User: The target is the Hpt domain-containing protein from Treponema phagedenis.

Target sequence: MSMDKSTVLNASLALERLGGDTEIYDSLRKTFLEVYANDIEKSLKPVFSLPVSELFSDAEAAHVTHQLKGAALSIGAEKLGNLASEINNLLREQHTSTEQLIEQLTAMLNDLRKYYAQTRAALQA

Starting nanobody, numbered sequentially like the target: QVQLQESGGGLVQAGGSLRLSCAASGSTSSIVETGWYRQAPGKEREFVAAIRKGGTLYYADSVKGRFTISRDNAKNTVYLQMNSLKPEDTAVYYCAVILLLGGFRVYWGQGTQVTVSS

Backbone model:
Amino acid sequence: MSMDKSTVLNASLALERLGGDTEIYDSLRKTFLEVYANDIEKSLKPVFSLPVSELFSDAEAAHVTHQLKGAALSIGAEKLGNLASEINNLLREQHTSTEQLIEQLTAMLNDLRKYYAQTRAALQA
Amino acid sequence: QVQLQESGGGLVQAGGSLRLSCAASGSTSSIVETGWYRQAPGKEREFVAAIRKGGTLYYADSVKGRFTISRDNAKNTVYLQMNSLKPEDTAVYYCAVILLLGGFRVYWGQGTQVTVSS
């Protein structure tokens, strides 16, 4: 089964990674919704409470994006998880905070808001 | 890492009660769910009950009204109070915790035998 990175929630892939353990997968989905119960600005406050330029030196922003990446991939939210990974990589690399990097991260954060909302909606359907 | 120590299993007559305990140690601040599962001989493991970090409780339909899950945060211990036990509740009961540490991770206890005689 190929991985479709444009898929909002690939439950089949997540189940396959869990060896078909549907009871654990159901628990992970419910847990994701409880951990990420709020709009992204509150759930990822370290990312959305600071100017974008300050995120490159902020350990909490890197931490919460790392957690979101792993949580999203664990449930098959591939688009969300992959974008969180790209953001986390950008934040962890020792970059100079240039105007180009700030614009890039701003655009990625806008997409993150969209994918996060889509993922939560898919889990609640 | 988290270590789980289960206790409270045993032999009981139908209609009786048992209280299972799951004591967690180690990186317990990362636990977002503790749950109980059971596996009877020749059957697949099934969900019994769970308590989430925020306090939300979940129960399998087969145990609703008879089993109660609870948590003592000071002792890092989750309990399963099992009342009105039936022979069909006979199984090895497993504690499992879900941690959020750069992703969801699941740790299992070793299991405790519950045997309900008719």

Advisor: All structures and binding effects here are model predictions, so experiments might show something different.

User: What do Y58A and L100R do to the nanobody?

Advisor: Predicted binding is much weaker, and the design has no reliable pose. In the parent sequence, L100 in CDR3 packs against target Q67 and makes a backbone hydrogen bond to it, while Y58 in CDR2 has no lasting contact. Arginine may suit that packing site poorly, though either mutation could be responsible.

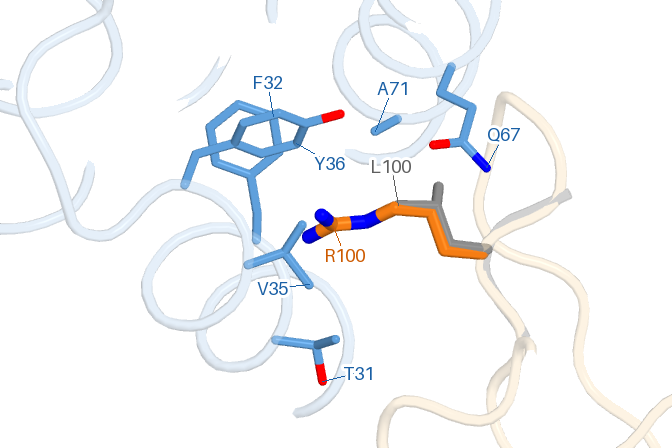
L100R, overlaid on the earlier pose near target Y36 and Q67, with the old side chain gray, the new one orange and target residues blue. Here and below, any dashes link polar atoms that lie close in one sampled model; a bond that most other predictions lack is treated as absent in the text.

User: What about E33Y, L101Y and G102F?

Advisor: These are expected to hurt badly. In CDR1, Y33 trades a hydrogen bond to target T31 for bonding and packing with S27. F102 reaches target H63 and H66, while Y101 still only grazes Q67. Binder T56 loses its hydrogen bond to target E34, so the added bulk may shift the fit.

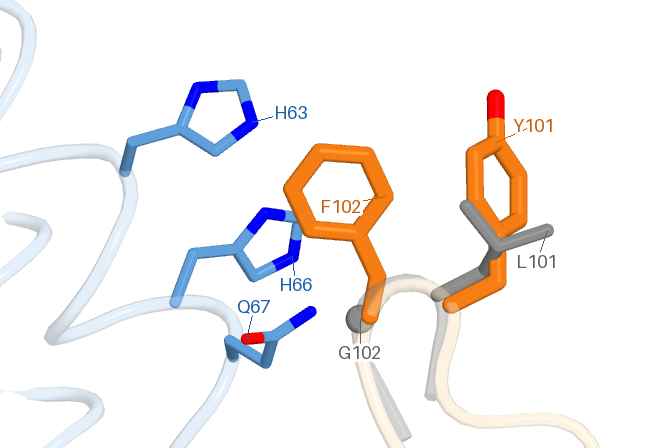
G102F and L101Y beside target H63, H66 and Q67.

User: And R52L, in CDR2?

Advisor: Predicted binding is stronger, and this becomes the parent sequence. Arginine packed against target K30 and E34 and hydrogen-bonded to T31, whereas leucine touches only E34. Lost contacts don't explain a gain, but removing a positive charge beside K30 might.

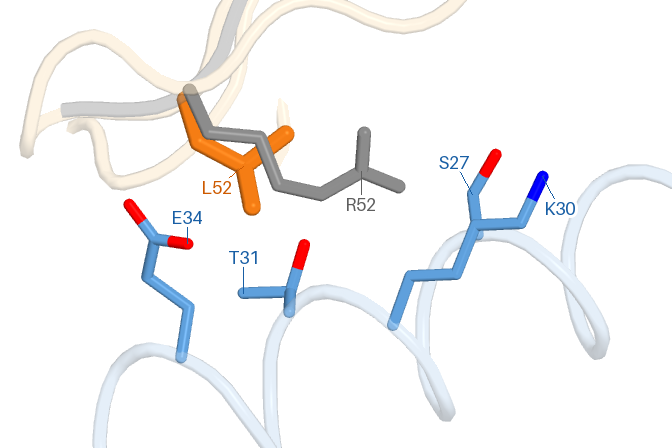
R52L with target K30, T31 and E34.

User: What happens with E33R, L52F and R105E?

Advisor: The design is expected to be a stronger binder, so all three carry forward. F52 spreads across target K30, T31 and E34, plausibly because a flat ring covers more helix surface. R33 gives up a hydrogen bond to target T31 but keeps one to S27 and adds packing there. Position 105 in CDR3 has no steady contact either way. No single mutation can take the credit.

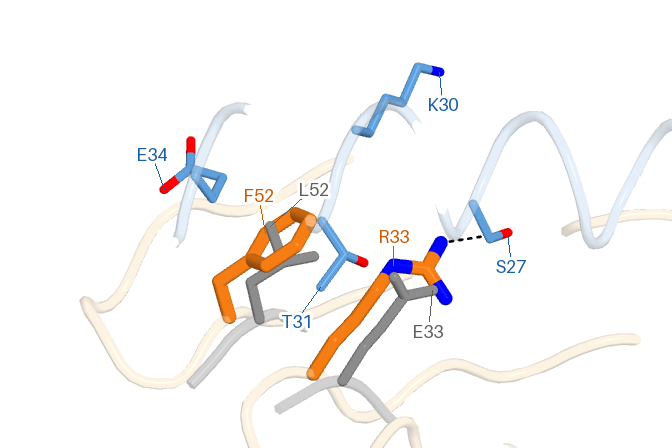
L52F and E33R facing target S27, K30, T31 and E34.

User: How do F52Y and Y58D fare?

Advisor: They are expected to help, and both join the parent sequence. Y52 preserves the ring's packing, while D58 forms a salt bridge with target K30 where tyrosine had no stable contact. That charge pairing is a plausible cause, though it isn't tested alone.

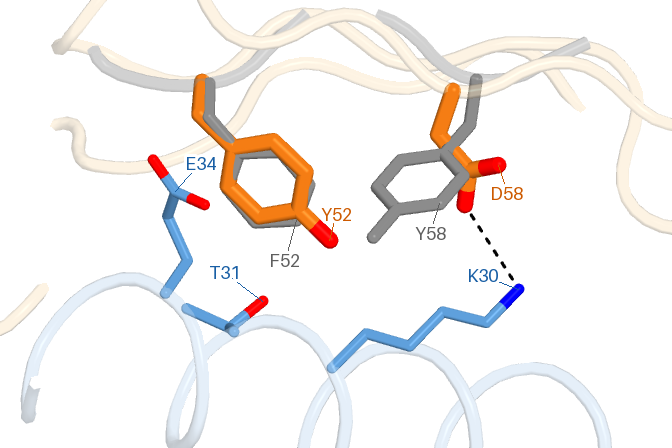
F52Y and Y58D near target K30, T31 and E34.

User: Does L101I matter?

Advisor: Predicted binding is about the same, so the parent sequence stays. Both residues hydrogen-bond to target Q67 through the backbone, which probably makes side-chain shape unimportant.

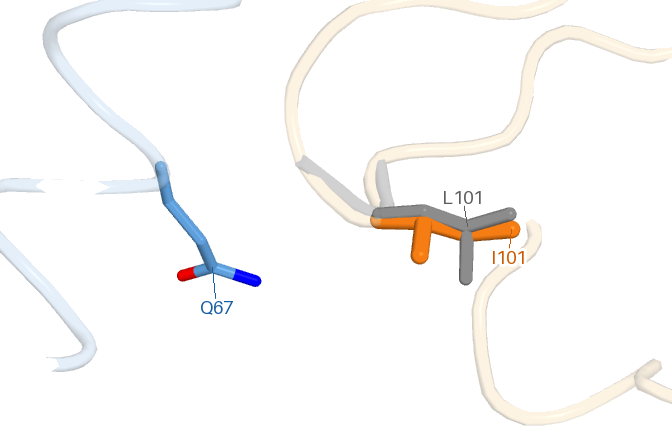
L101I beside target Q67.

User: What about R33Y, G102A and G103A?

Advisor: This design is expected to be a much weaker binder. Y33 keeps arginine's contacts with target S27. Both glycines lay lightly against the target; now A102 has no steady contact and A103 packs on target G70. The contacts don't explain the drop, but CDR3 may need glycine's flexibility at 103, or tyrosine may fit poorly at 33.

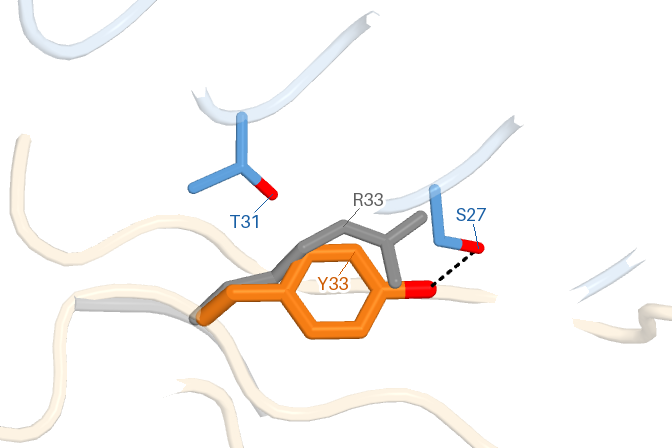
R33Y with target S27 and T31.

User: And G102F with F104Y?

Advisor: Predicted binding is far weaker. F102 adds packing on target H66, and Y104 retains phenylalanine's contacts with target L28, T31, F32, A71 and S74. Framework F47 loses a backbone hydrogen bond to target E23. Burying a hydroxyl in the largely nonpolar pocket around 104 could be costly, although F102 may also contribute.

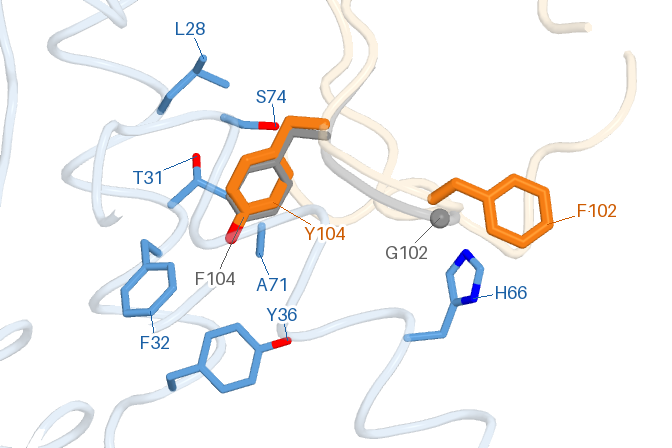
F104Y and G102F with target L28, F32, H66, A71 and S74.

User: What does G102M do alone?

Advisor: It leaves predicted binding essentially unchanged and isn't kept. Methionine packs against target H66, which glycine only brushed. Position 102 therefore seems to accept a flexible side chain without profiting from the contact.

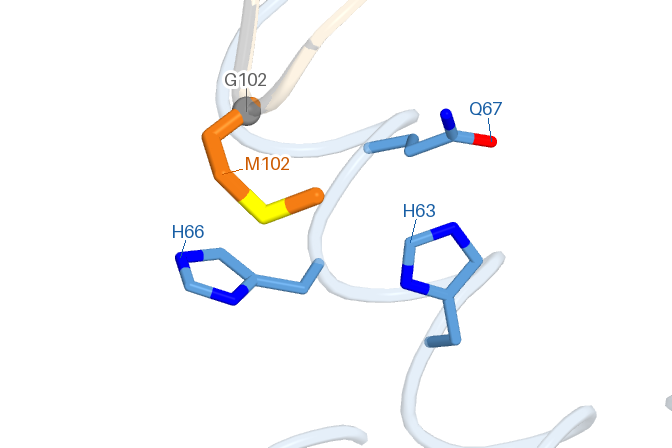
G102M near target H63, H66 and Q67.

User: How about Y52N and G103T?

Advisor: The pair is expected to hurt. N52 hydrogen-bonds to target E34 but gives up the ring's packing on K30 and T31. T103 bonds to the backbone of target G70, while binder F104 loses its backbone bond to target S74. The new polar contacts apparently don't repay those losses.

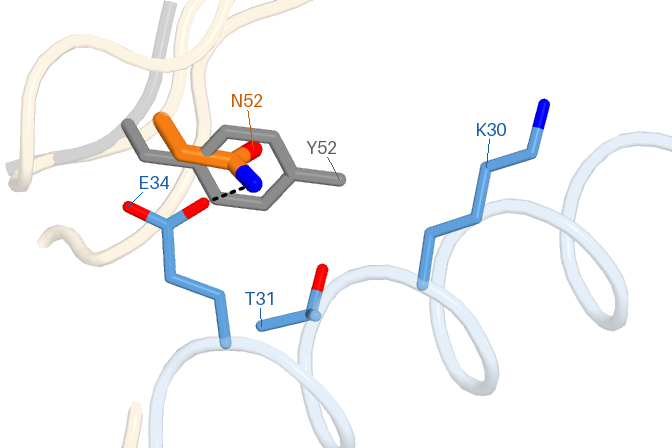
Y52N facing target K30, T31 and E34.

User: What comes of L101G, G102L and F104I?

Advisor: Predicted binding is weaker. G101 keeps the backbone bond to target Q67, and L102 packs on H66. I104 still touches target L28, A71 and S74, but loses T31, F32 and the hydrogen bond to S74. An underfilled pocket is the likeliest explanation.

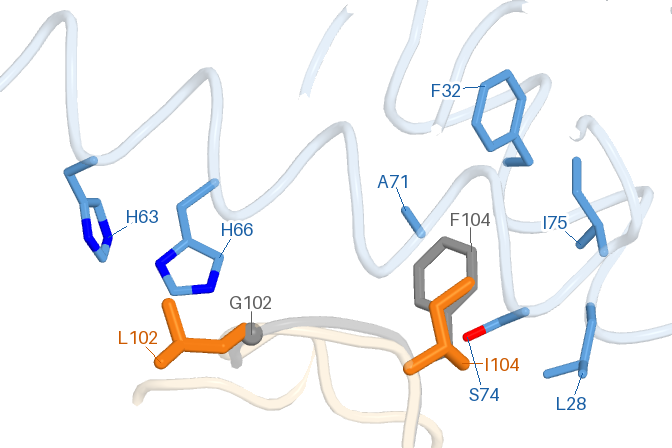
F104I and G102L with target L28, F32, H66, A71 and S74.

User: And Y52T with L100Q?

Advisor: A weaker binder is expected. Like asparagine, T52 hydrogen-bonds to target E34 while leaving K30 and T31. Q100 exchanges packing on target Q67 for a hydrogen bond to Y36, and binder R33 loses its bond to target S27. Again, polar contacts seem a poor substitute for packing.

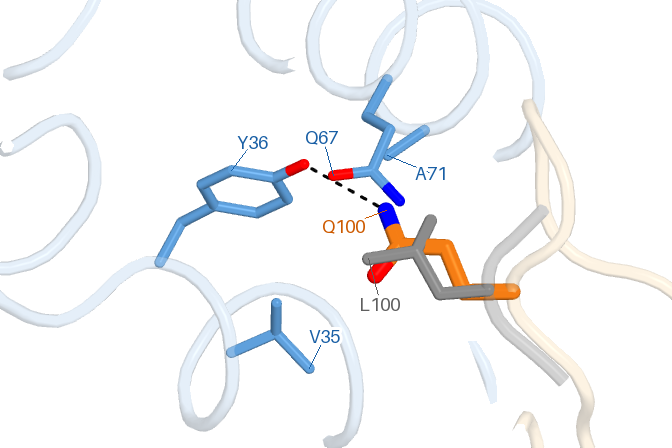
L100Q near target V35, Y36, Q67 and A71.

User: What do R33Q and I98V change?

Advisor: Predicted binding holds roughly level, so the parent sequence stands. Q33 keeps the hydrogen bond to target S27 without the packing. In CDR3, the shorter V98 keeps target L28 but loses S27 and T31. Small gains elsewhere, such as binder F104 reaching target I75, may compensate.

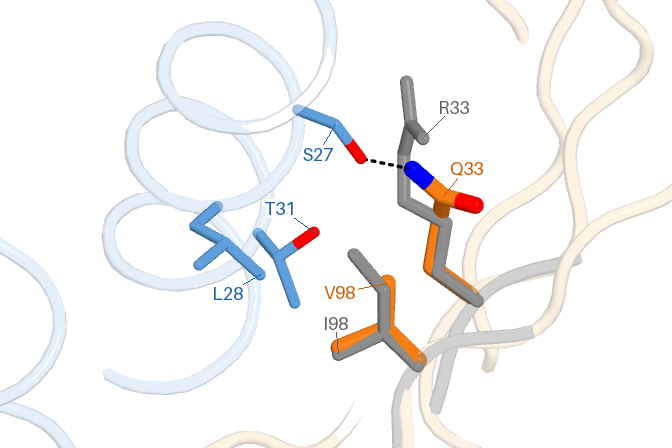
I98V and R33Q beside target S27, L28 and T31.

User: What about V32M and Y52R?

Advisor: They are expected to hurt severely. M32 in CDR1 packs on target V35, as valine did. R52 forms a salt bridge with target E34 but loses K30 and T31. Binder R33 leaves target S27 for E34, ending up near the like-charged K30, and binder T56 loses its hydrogen bond. Crowded positive charges may disrupt this patch, though M32 could share the blame.

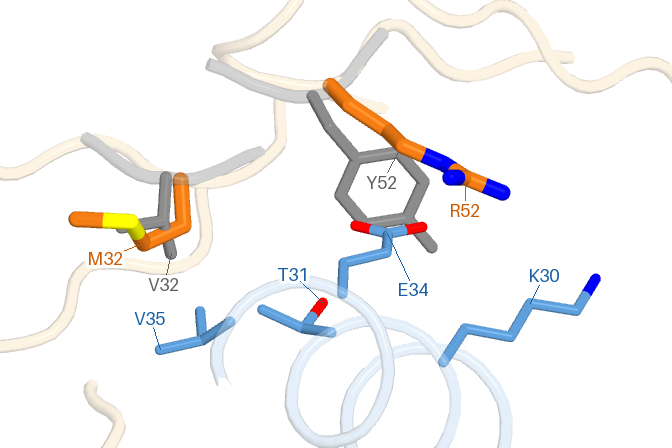
Y52R and V32M with target K30, T31, E34 and V35.

User: How do T56S and L101R fare?

Advisor: Predicted binding barely moves, and neither is kept. S56 in CDR2 retains the hydrogen bond to target E34 but not the packing, suggesting that the hydroxyl matters more than the methyl. R101 loses the backbone bond and only skims target Q67.

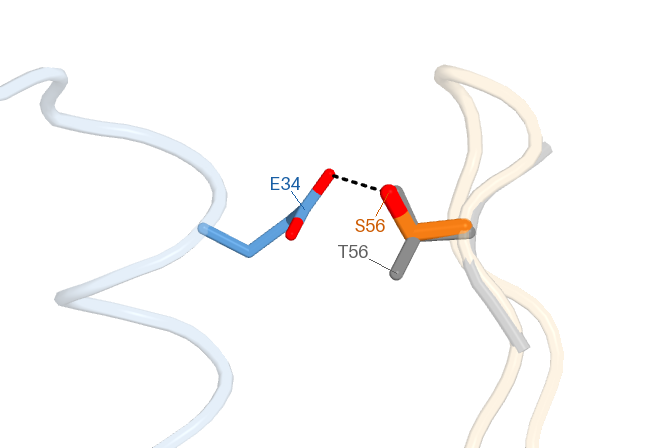
T56S beside target E34.

User: And L101W?

Advisor: No real change in binding is predicted, so the parent sequence remains. Tryptophan also loses the backbone bond and hardly meets target Q67, suggesting that this position contributes little.

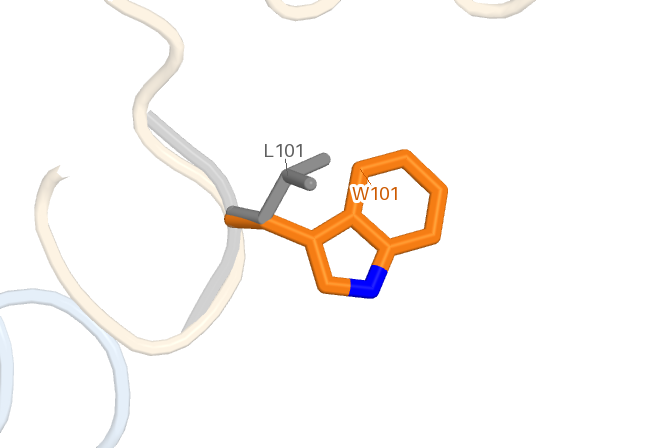
L101W, with no target residue close enough to be drawn.

User: Which design is best overall, and what does this target want?

Advisor: The best carries E33R, R52Y, Y58D and R105E. It has a confidently modelled interface and much stronger predicted binding than the start.

Its sequence is: QVQLQESGGGLVQAGGSLRLSCAASGSTSSIVRTGWYRQAPGKEREFVAAIYKGGTLDYADSVKGRFTISRDNAKNTVYLQMNSLKPEDTAVYYCAVILLLGGFEVYWGQGTQVTVSS

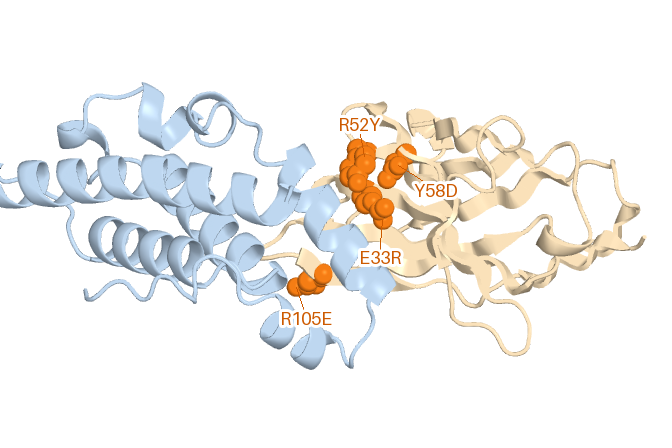
The whole final complex, with the target pale blue, the binder pale orange and side chains that differ from the start as orange spheres.

The predictions favor two packing sites: phenylalanine at binder 104, among target L28, T31, F32, A71 and S74, and an aromatic ring at 52, across target K30, T31 and E34. Around these, they favor aspartate at 58 for target K30, a hydroxyl at 56 for E34, and arginine or glutamine at 33 for S27. The best design also keeps L100 against target Q67 and a nonpolar residue at 98 against L28. Its framework contributes too, with R45 pairing with target D21, and Y37 and W108 packing on I24.

Position 101 appears tolerant, and reaching target H66 from 102 brings no predicted gain. The predictions argue against arginine at 52. More tentatively, since these mutations come in combinations, they disfavor small polar residues at 52, tyrosine at 33, polar or charged residues at 100, phenylalanine at 102, and replacing G103 or F104.